The target is the bacterial ribosome-associated translation inhibitor RaiA.

Target sequence: MKLSISYKHVESHKPVEIEVERHVGKLGKLLQSYSPDLVQLHGAFSKHPRTDENSCSLNLSLPTGTLHATGTGATVRASCKKAFSELEAQVKKHQSKLRKDYEWKRKRPLPRAQAIP

Starting minibinder sequence: DGRFSLILFVSRNEDGKILYTLALFDEREGRRALRASRVRDESEGDEDLDREAREIAREAVRRGKISEREAEKLVRFMKEAVRRDEERERASQ

Predicted complex (target, then binder):
Amino acid sequence: MKLSISYKHVESHKPVEIEVERHVGKLGKLLQSYSPDLVQLHGAFSKHPRTDENSCSLNLSLPTGTLHATGTGATVRASCKKAFSELEAQVKKHQSKLRKDYEWKRKRPLPRAQAIP
Amino acid sequence: DGRFSLILFVSRNEDGKILYTLALFDEREGRRALRASRVRDESEGDEDLDREAREIAREAVRRGKISEREAEKLVRFMKEAVRRDEERERASQ
């Protein structure tokens, strides 16, 4: 899959890289059923200048829809962990719904509305 | 194939400098297979970024990690990601 991660008001980029890479493998395993060309993740990290609250925003684009997750916390790590945890839960729910729909179609023969020549 | 993830990290500082780090992450090994970084001024054109993305894509093709068609899609992804980051920054001003 393809990821784009941006930062604003976060002075140290190394913790962001570590945390993102920590979660990429797990997310990739959840999304193995999709073509990698069709999976994009756009993330944004920011730190509120007055409260010092860290925010992580994730937008996942799939052929079957888009998912959005956010997380906040006292650290980059906490905000990232919360956002990815929520995203992973949404991915599992999304795929479960698609799996039920796919299994329903697979168990039903196509109606003979398709012409037999 | 889905073994590798492409990660673009975009870091802005207050000097108007932008650090781009392009990483090819090996999901099977759990680590970076390839990494390139570039600092650019906001006033610079996108040709140098395009060249960096193409070079990394060519290396991935040489190593058999992606196809030539995937390399072209990688370059488009990087440009799109830069555009998204620029729009986000503009909206925050």
């Amino acid at each position: 899959m393809k990821l784009s991660i941006s930062y604003k008001h976060v002075e140290s980029h190394k913790p962001v890289e570590i945390e993102v890479e920590r979660h990429v493998g797990k997310l990739g395993k959840l999304l193995q059923s999709y073509s990698p060309d069709l999976v994009q993740l756009h993330g944004a990290f920011s730190k509120h200048p007055r409260t010092d609250e860290n925010s992580c925003s994730l937008n996942l684009s799939l052929p079957t829809g888009t998912l959005h997750a956010t997380g906040t916390g006292a650290t980059v790590r906490a905000s990232c962990k919360k956002a990815f945890s929520e995203l992973e839960a949404q991915v599992k729910k999304h795929q479960s719904k698609l799996r039920k729909d796919y299994e329903w179609k697979r168990k039903r023969p196509l109606p003979r509305a398709q012409a037999i020549p | 194939d889905g073994r590798f993830s492409l990660i673009l990290f975009v870091s802005r500082n207050e000097d108007g400098k932008i650090l781009y780090t392009l990483a090819l992450f090996d999901e099977r090994e759990g680590r970076r297979a390839l990494r390139a970084s570039r600092v650019r001024d906001e006033s610079e054109g996108d040709e140098d970024l395009d060249r960096e993305a193409r070079e990394i894509a060519r290396e991935a093709v040489r190593r058999g990690k992606i196809s030539e068609r995937e390399a072209e899609k990688l370059v488009r992804f990087m440009k799109e990601a830069v555009r998204r980051d620029e729009e986000r920054e503009r909206a925050s001003q």

All the structures and binding outcomes that follow are computed predictions, and none has been measured.

If phenylalanine is put in place of the binder's Leu6, the binder is predicted to bind RaiA far better. Either residue, on the first strand, makes backbone hydrogen bonds with target Met1 and Leu3 and rests against target Lys2. Binder Ser5 gains a hydrogen bond to the target's Met1 backbone, while binder Phe77 loses touch with target Ser4 and Gln40. These small shifts do not explain so large a gain. The variant becomes the parent, the design on which the next step builds.

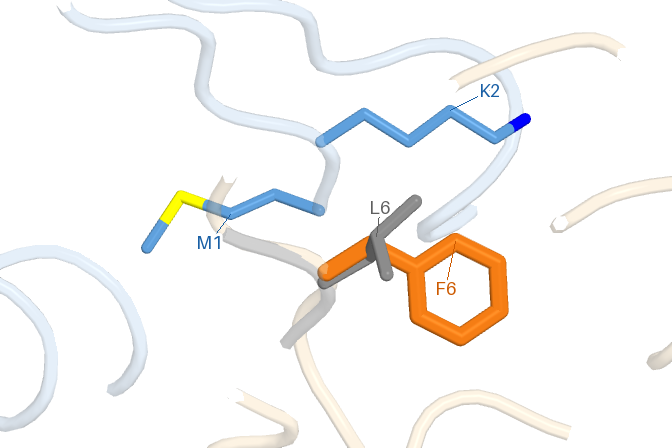
Phenylalanine in place of Leu6 beside target Met1 and Lys2, with the old side chain gray, the new one orange and target residues blue. Only one of the repeated predictions is pictured each time, with dashes for its possible hydrogen bonds; the discussion ignores those that don't recur across predictions.

The next step evaluates tyrosine in place of Phe6 with leucine in place of Val10, and predicted binding is about as tight as the parent's. Both positions keep their backbone bonds to the target. Position 6 loses its packing against target Lys2, while Leu10 picks up target Ser6. The parent stays.

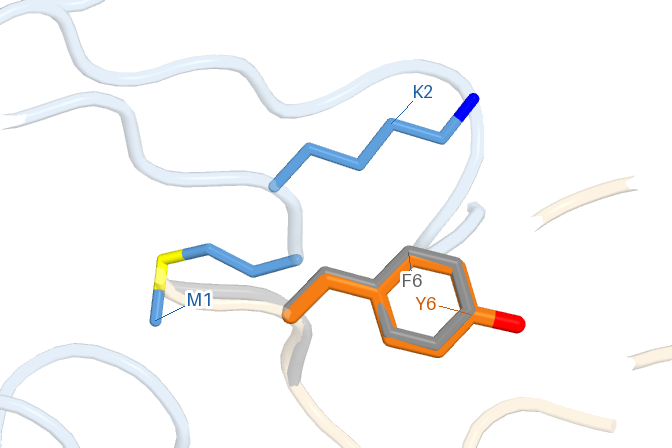
Tyrosine in place of Phe6, near target Met1 and Lys2.

When methionine in place of Val10 and glutamine in place of Glu27 are introduced, predicted binding improves. Met10 preserves the backbone pairing with target Ile5 and Tyr7. In a binder loop, Glu27 only grazes the target, whereas Gln27 hydrogen-bonds to the backbone of Val24 in a target helix. An amide can donate a hydrogen bond where a carboxylate cannot, which may help, but neither substitution is tested alone. Both are carried forward.

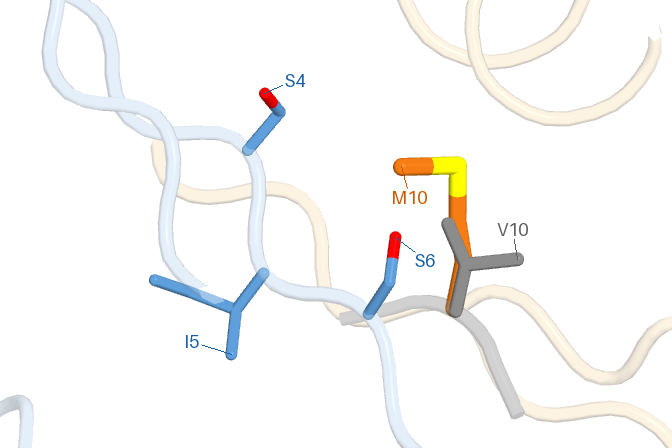
Methionine in place of Val10, along target Ser4, Ile5 and Ser6.

Here is what phenylalanine in place of Ile7 and lysine in place of Arg31 do together: they sharply lower predicted affinity. Position 31 has no lasting target contact either way. Ile7, on the first strand, fits against target Leu3 and Val24. The larger ring also reaches target Val20 and Glu21, but binder Phe25 loses target Val24 and Gly25, which suggests crowding. Neither substitution is kept.

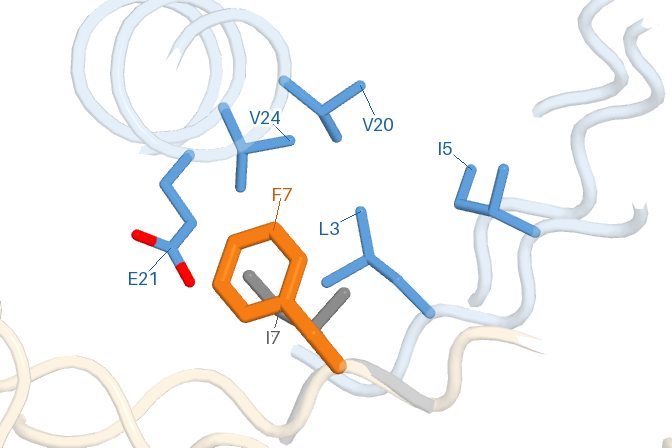
Phenylalanine in place of Ile7, among target Leu3, Ile5, Val20, Glu21 and Val24.

Now, when it comes to arginine in place of Phe9, modelled binding gets far worse. Phe9 extends from the first strand to target Ile5, Tyr7, Glu17 and Val20, a largely nonpolar patch spanning strand and helix. Arginine forms a salt bridge with Glu17 but gives up the rest, and the binder shifts on the target. The charge pair apparently cannot repay the lost hydrophobic packing, so Phe9 stays.

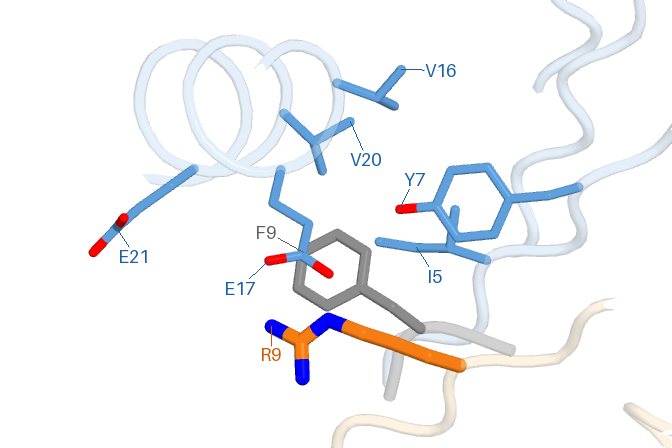
Arginine in place of Phe9, among target Ile5, Tyr7, Val16, Glu17, Val20 and Glu21.

Aspartate in place of Phe6, with alanine in place of Phe9, is predicted to be highly unfavorable. No reliable bound arrangement emerges, so there are no new contacts to compare. Stripping both aromatic rings from the first strand plausibly removes much of its packing surface, although the share of each is unknown. The parent is retained.

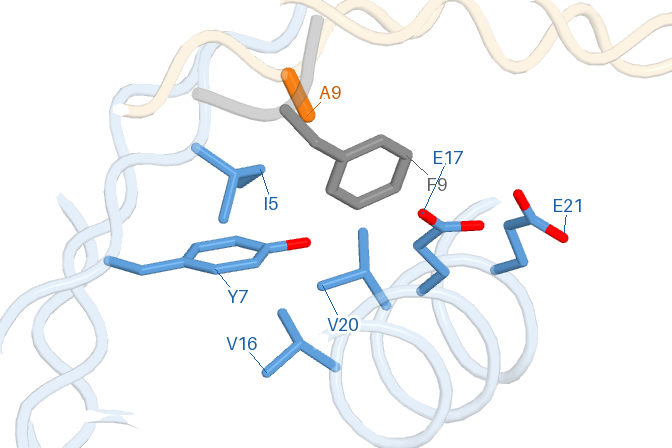
Alanine in place of Phe9, overlaid on the parent's pose near target Ile5, Tyr7, Glu17 and Val20.

If valine goes in place of Gly2 and leucine in place of Phe77, the binder is expected to bind far worse. Val2, in a loop, settles against target Pro36, which glycine hardly reaches. On the second helix, Phe77 covers target Lys2 and Leu3, but leucine reaches only Lys2. Hydrogen bonds from binder Ser5 and Asp85 to the target also disappear. This step alone cannot separate the substitutions, and both are dropped.

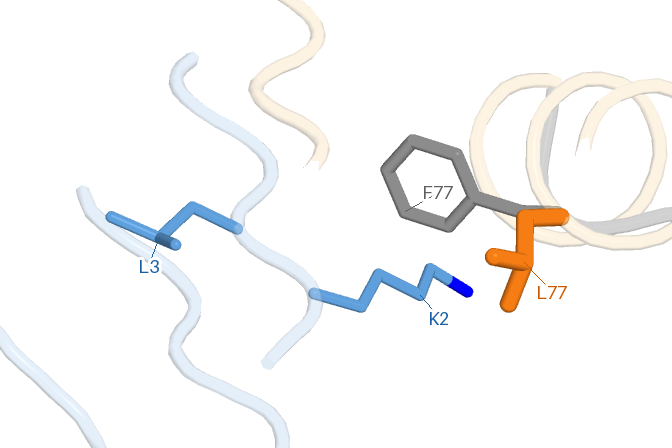
Leucine in place of Phe77, beside target Lys2 and Leu3.

Next under evaluation is aspartate in place of Arg35, and the result is a looser predicted binder than the parent. Arg35, on the third strand, forms a salt bridge with target Glu17, while aspartate finds no stable partner. Reversing a charge near an acidic residue of the target helix is the likely cost. Binder Arg32 also ends up near the similarly charged target Lys14. Arg35 stays.

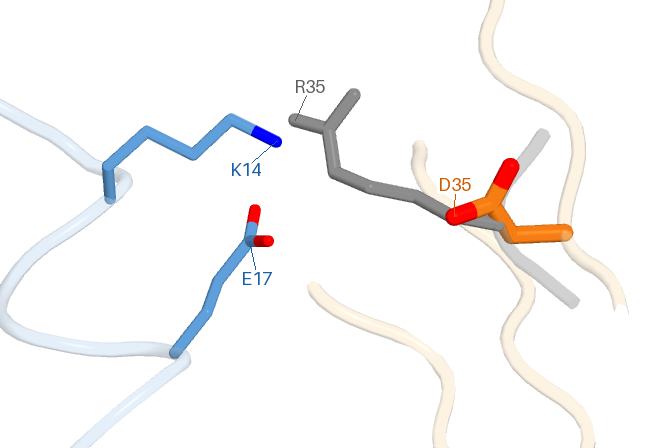
Aspartate in place of Arg35, near target Lys14 and Glu17.

When leucine in place of Phe77 is introduced by itself, predicted binding is greatly weakened. Contact with target Leu3 is again lost, as is the bond from binder Ser5 to target Met1. Leucine thus suffices for a large loss without Val2. Being hydrophobic seems not to be enough here without the ring's reach and shape, and the parent stands.

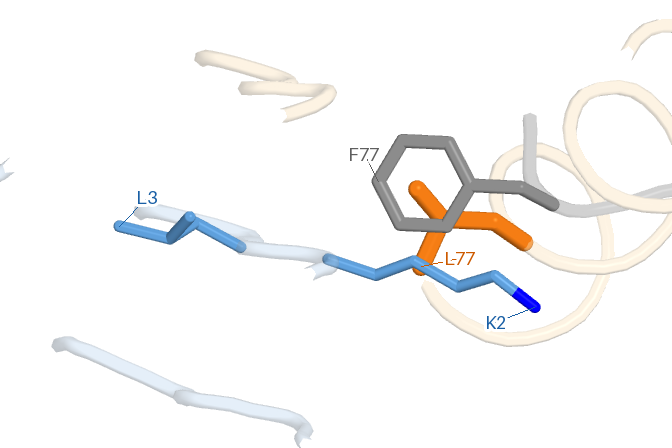
Leucine in place of Phe77 as a lone substitution, with target Lys2 and Leu3.

Here is what aspartate in place of Arg35 does alongside tyrosine in place of Phe77: the pair lowers computed affinity steeply. Position 35 again loses its salt bridge to target Glu17. Tyr77 retains target Lys2 and Leu3, adds Gln40 and His42, and hydrogen-bonds to the backbone of Leu3 and Ser4. Yet the pair fares worse than Asp35 alone, so tyrosine seems to carry a cost that its contacts do not explain. Neither is kept.

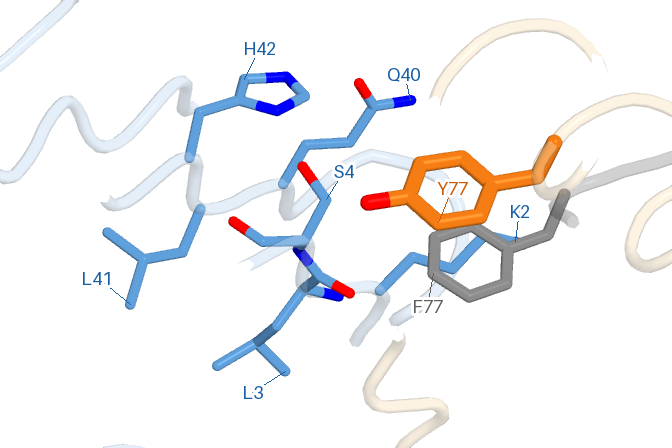
Tyrosine in place of Phe77, among target Lys2, Leu3, Ser4, Gln40 and His42.

As for leucine in place of Arg88, predicted binding stays about where it was. Arg88, on the second helix, hydrogen-bonds to target Ser6, and leucine makes no persistent contact. That bond appears to be worth little, perhaps because water serves the serine equally well. The parent is unchanged.

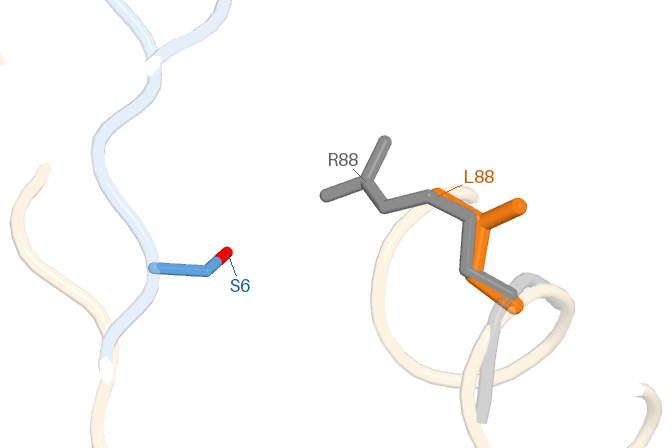
Leucine in place of Arg88, near target Ser6.

Tryptophan in place of Phe6, with glycine in place of Ser11, is favorable for predicted binding. Trp6 holds the backbone bonds to target Met1 and Leu3 and adds packing against Lys2, whose long aliphatic stem may suit a broad ring. Gly11 gives up a hydrogen bond to target His13 and most of the contact with target Tyr7, which binder Phe9 also leaves. The contacts point toward tryptophan, but no variant isolates it. Both substitutions enter the parent.

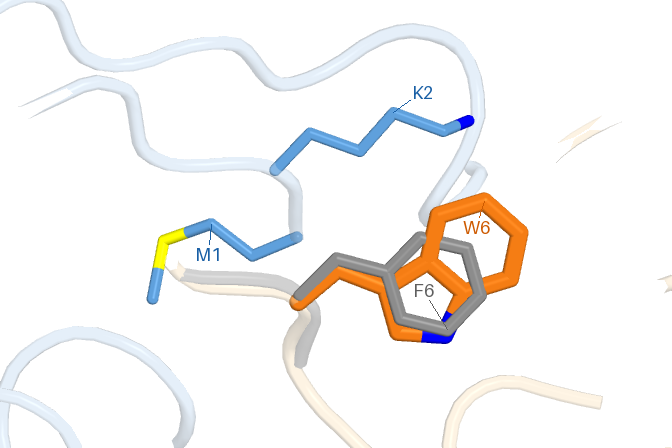
Tryptophan in place of Phe6, beside target Met1 and Lys2.

If phenylalanine is put in place of Ile7 and valine in place of Phe25, the binder is predicted to bind far worse. Phe7 again extends to target Val20 and Glu21. On the second strand, Val25 keeps target Glu21 but falls short of Val24 and Gly25, and binder Gln27 loses its hydrogen bond. A smaller neighbor does not rescue Phe7, and both variants carrying it lose the same packing at position 25. The pair is dropped.

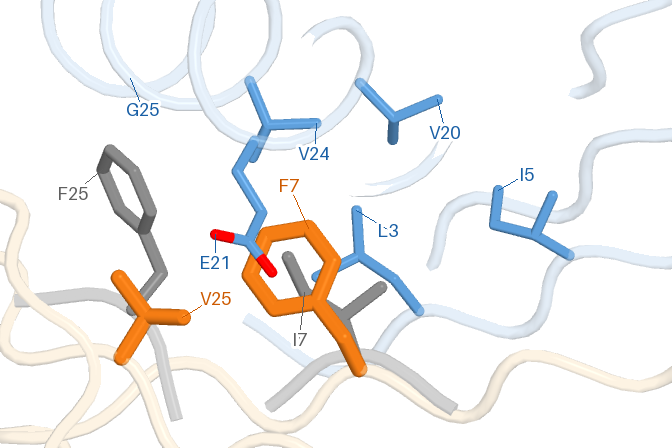
Phenylalanine in place of Ile7 and valine in place of Phe25, with target Leu3, Val20, Glu21, Val24 and Gly25.

This step evaluates valine in place of Arg88, and the modelled binder is about as tight as the parent. Arginine now only brushes target Ser6, and valine has no regular contact, so there seems little to lose. This agrees with the leucine result, and Arg88 remains.

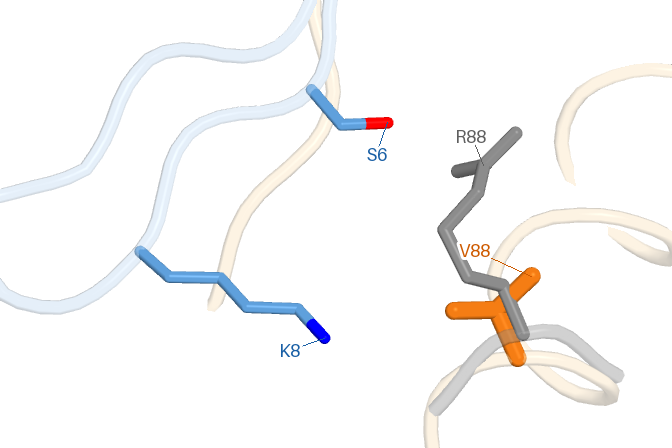
Valine in place of Arg88, near target Ser6 and Lys8.

When lysine is introduced in place of Phe77, expected binding is much weaker. Lysine trades the packing against target Lys2 and Leu3 for a salt bridge with target Asp37. Other contacts rearrange, with binder Thr21 gaining target Glu17 and binder Phe25 losing target Glu21. As at position 9, a charge pair looks like a poor exchange for a well-seated ring. Phe77 stays.

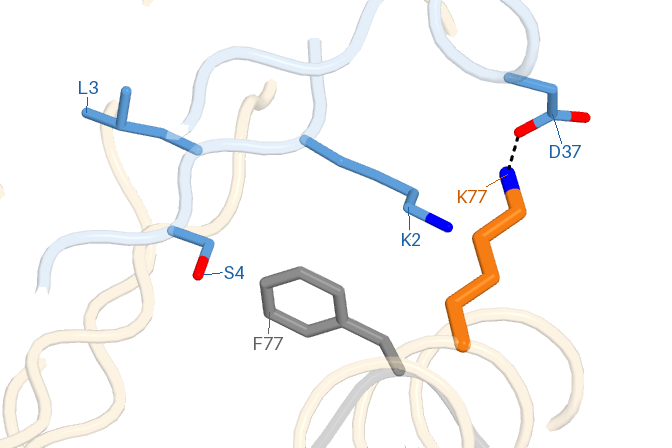
Lysine in place of Phe77, with target Lys2, Leu3, Ser4 and Asp37.

Here is what glutamine in place of Asp85 does: it leaves predicted affinity essentially unchanged. Either side chain, on the second helix, merely skims target Ser6. Binder Arg84 loses target His42 and binder Glu89 loses its salt bridge to target Lys8, suggesting that these contacts matter little. The parent stands.

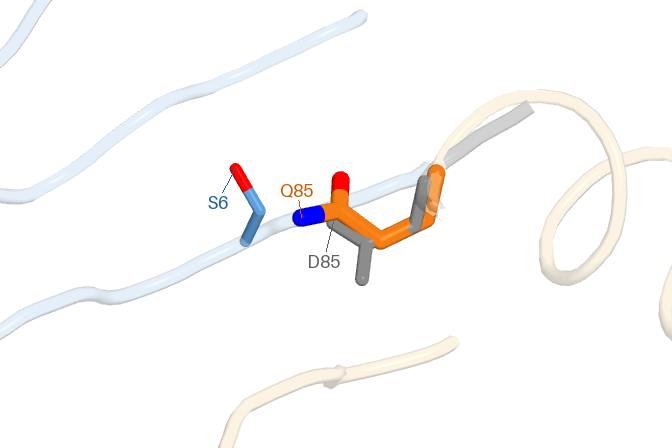
Glutamine in place of Asp85, near target Ser6.

When it comes to phenylalanine in place of Leu34 with aspartate in place of Arg84, computed binding holds about level. Position 34, on the third strand, has no sustained contact with the target in either form. Asp84 gives up arginine's packing against target His42, which again looks dispensable. Neither substitution is adopted.

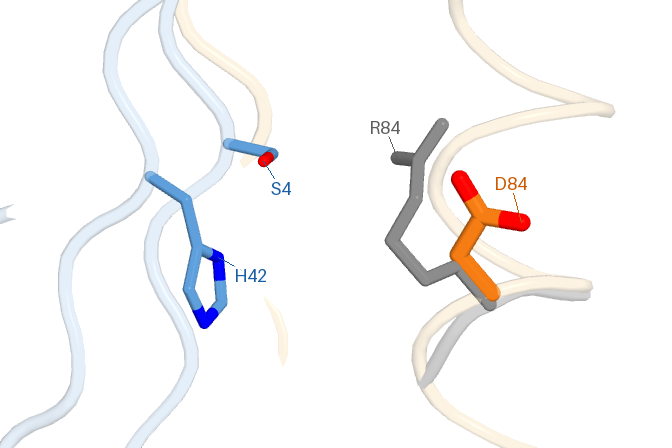
Aspartate in place of Arg84, near target Ser4 and His42.

The best design of the series carries tryptophan in place of Leu6, methionine in place of Val10, glycine in place of Ser11 and glutamine in place of Glu27. It is predicted to bind far better than the starting design.

Final sequence: DGRFSWILFMGRNEDGKILYTLALFDQREGRRALRASRVRDESEGDEDLDREAREIAREAVRRGKISEREAEKLVRFMKEAVRRDEERERASQ

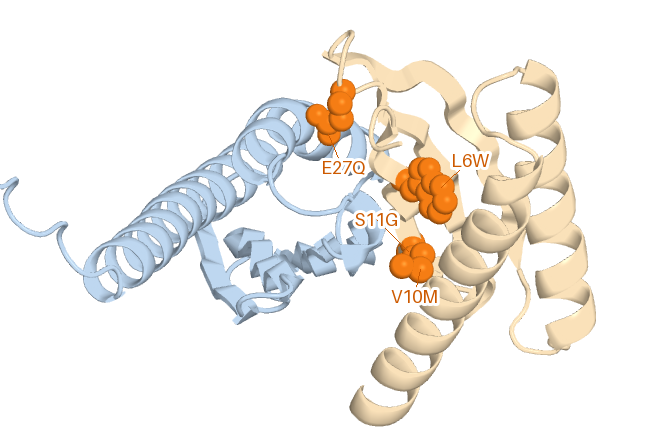
The final complex, with the target pale blue, the binder pale orange and side chains that differ from the start as orange spheres.

Against RaiA, the predictions favor a binder strand whose positions 6, 8 and 10 pair with the target's backbone from Met1 to Tyr7. They favor an aromatic side chain at binder position 6, isoleucine at 7, and phenylalanine at 9, between the target's strand and helix. Binder position 77 does best with phenylalanine over target Lys2 and Leu3. Along the target helix, the favored design has Phe25 and Gln27 meeting target Val24, though neither is tested alone, and a positive Arg35 facing target Glu17. Binder positions 84, 85 and 88 tolerate the substitutions tried.

The predictions disfavor charged residues at binder positions 9 and 77, leucine and probably tyrosine at 77, an acid at 35, and probably extra bulk at 7. Above all, they favor keeping aromatic packing intact over trading it for a new salt bridge.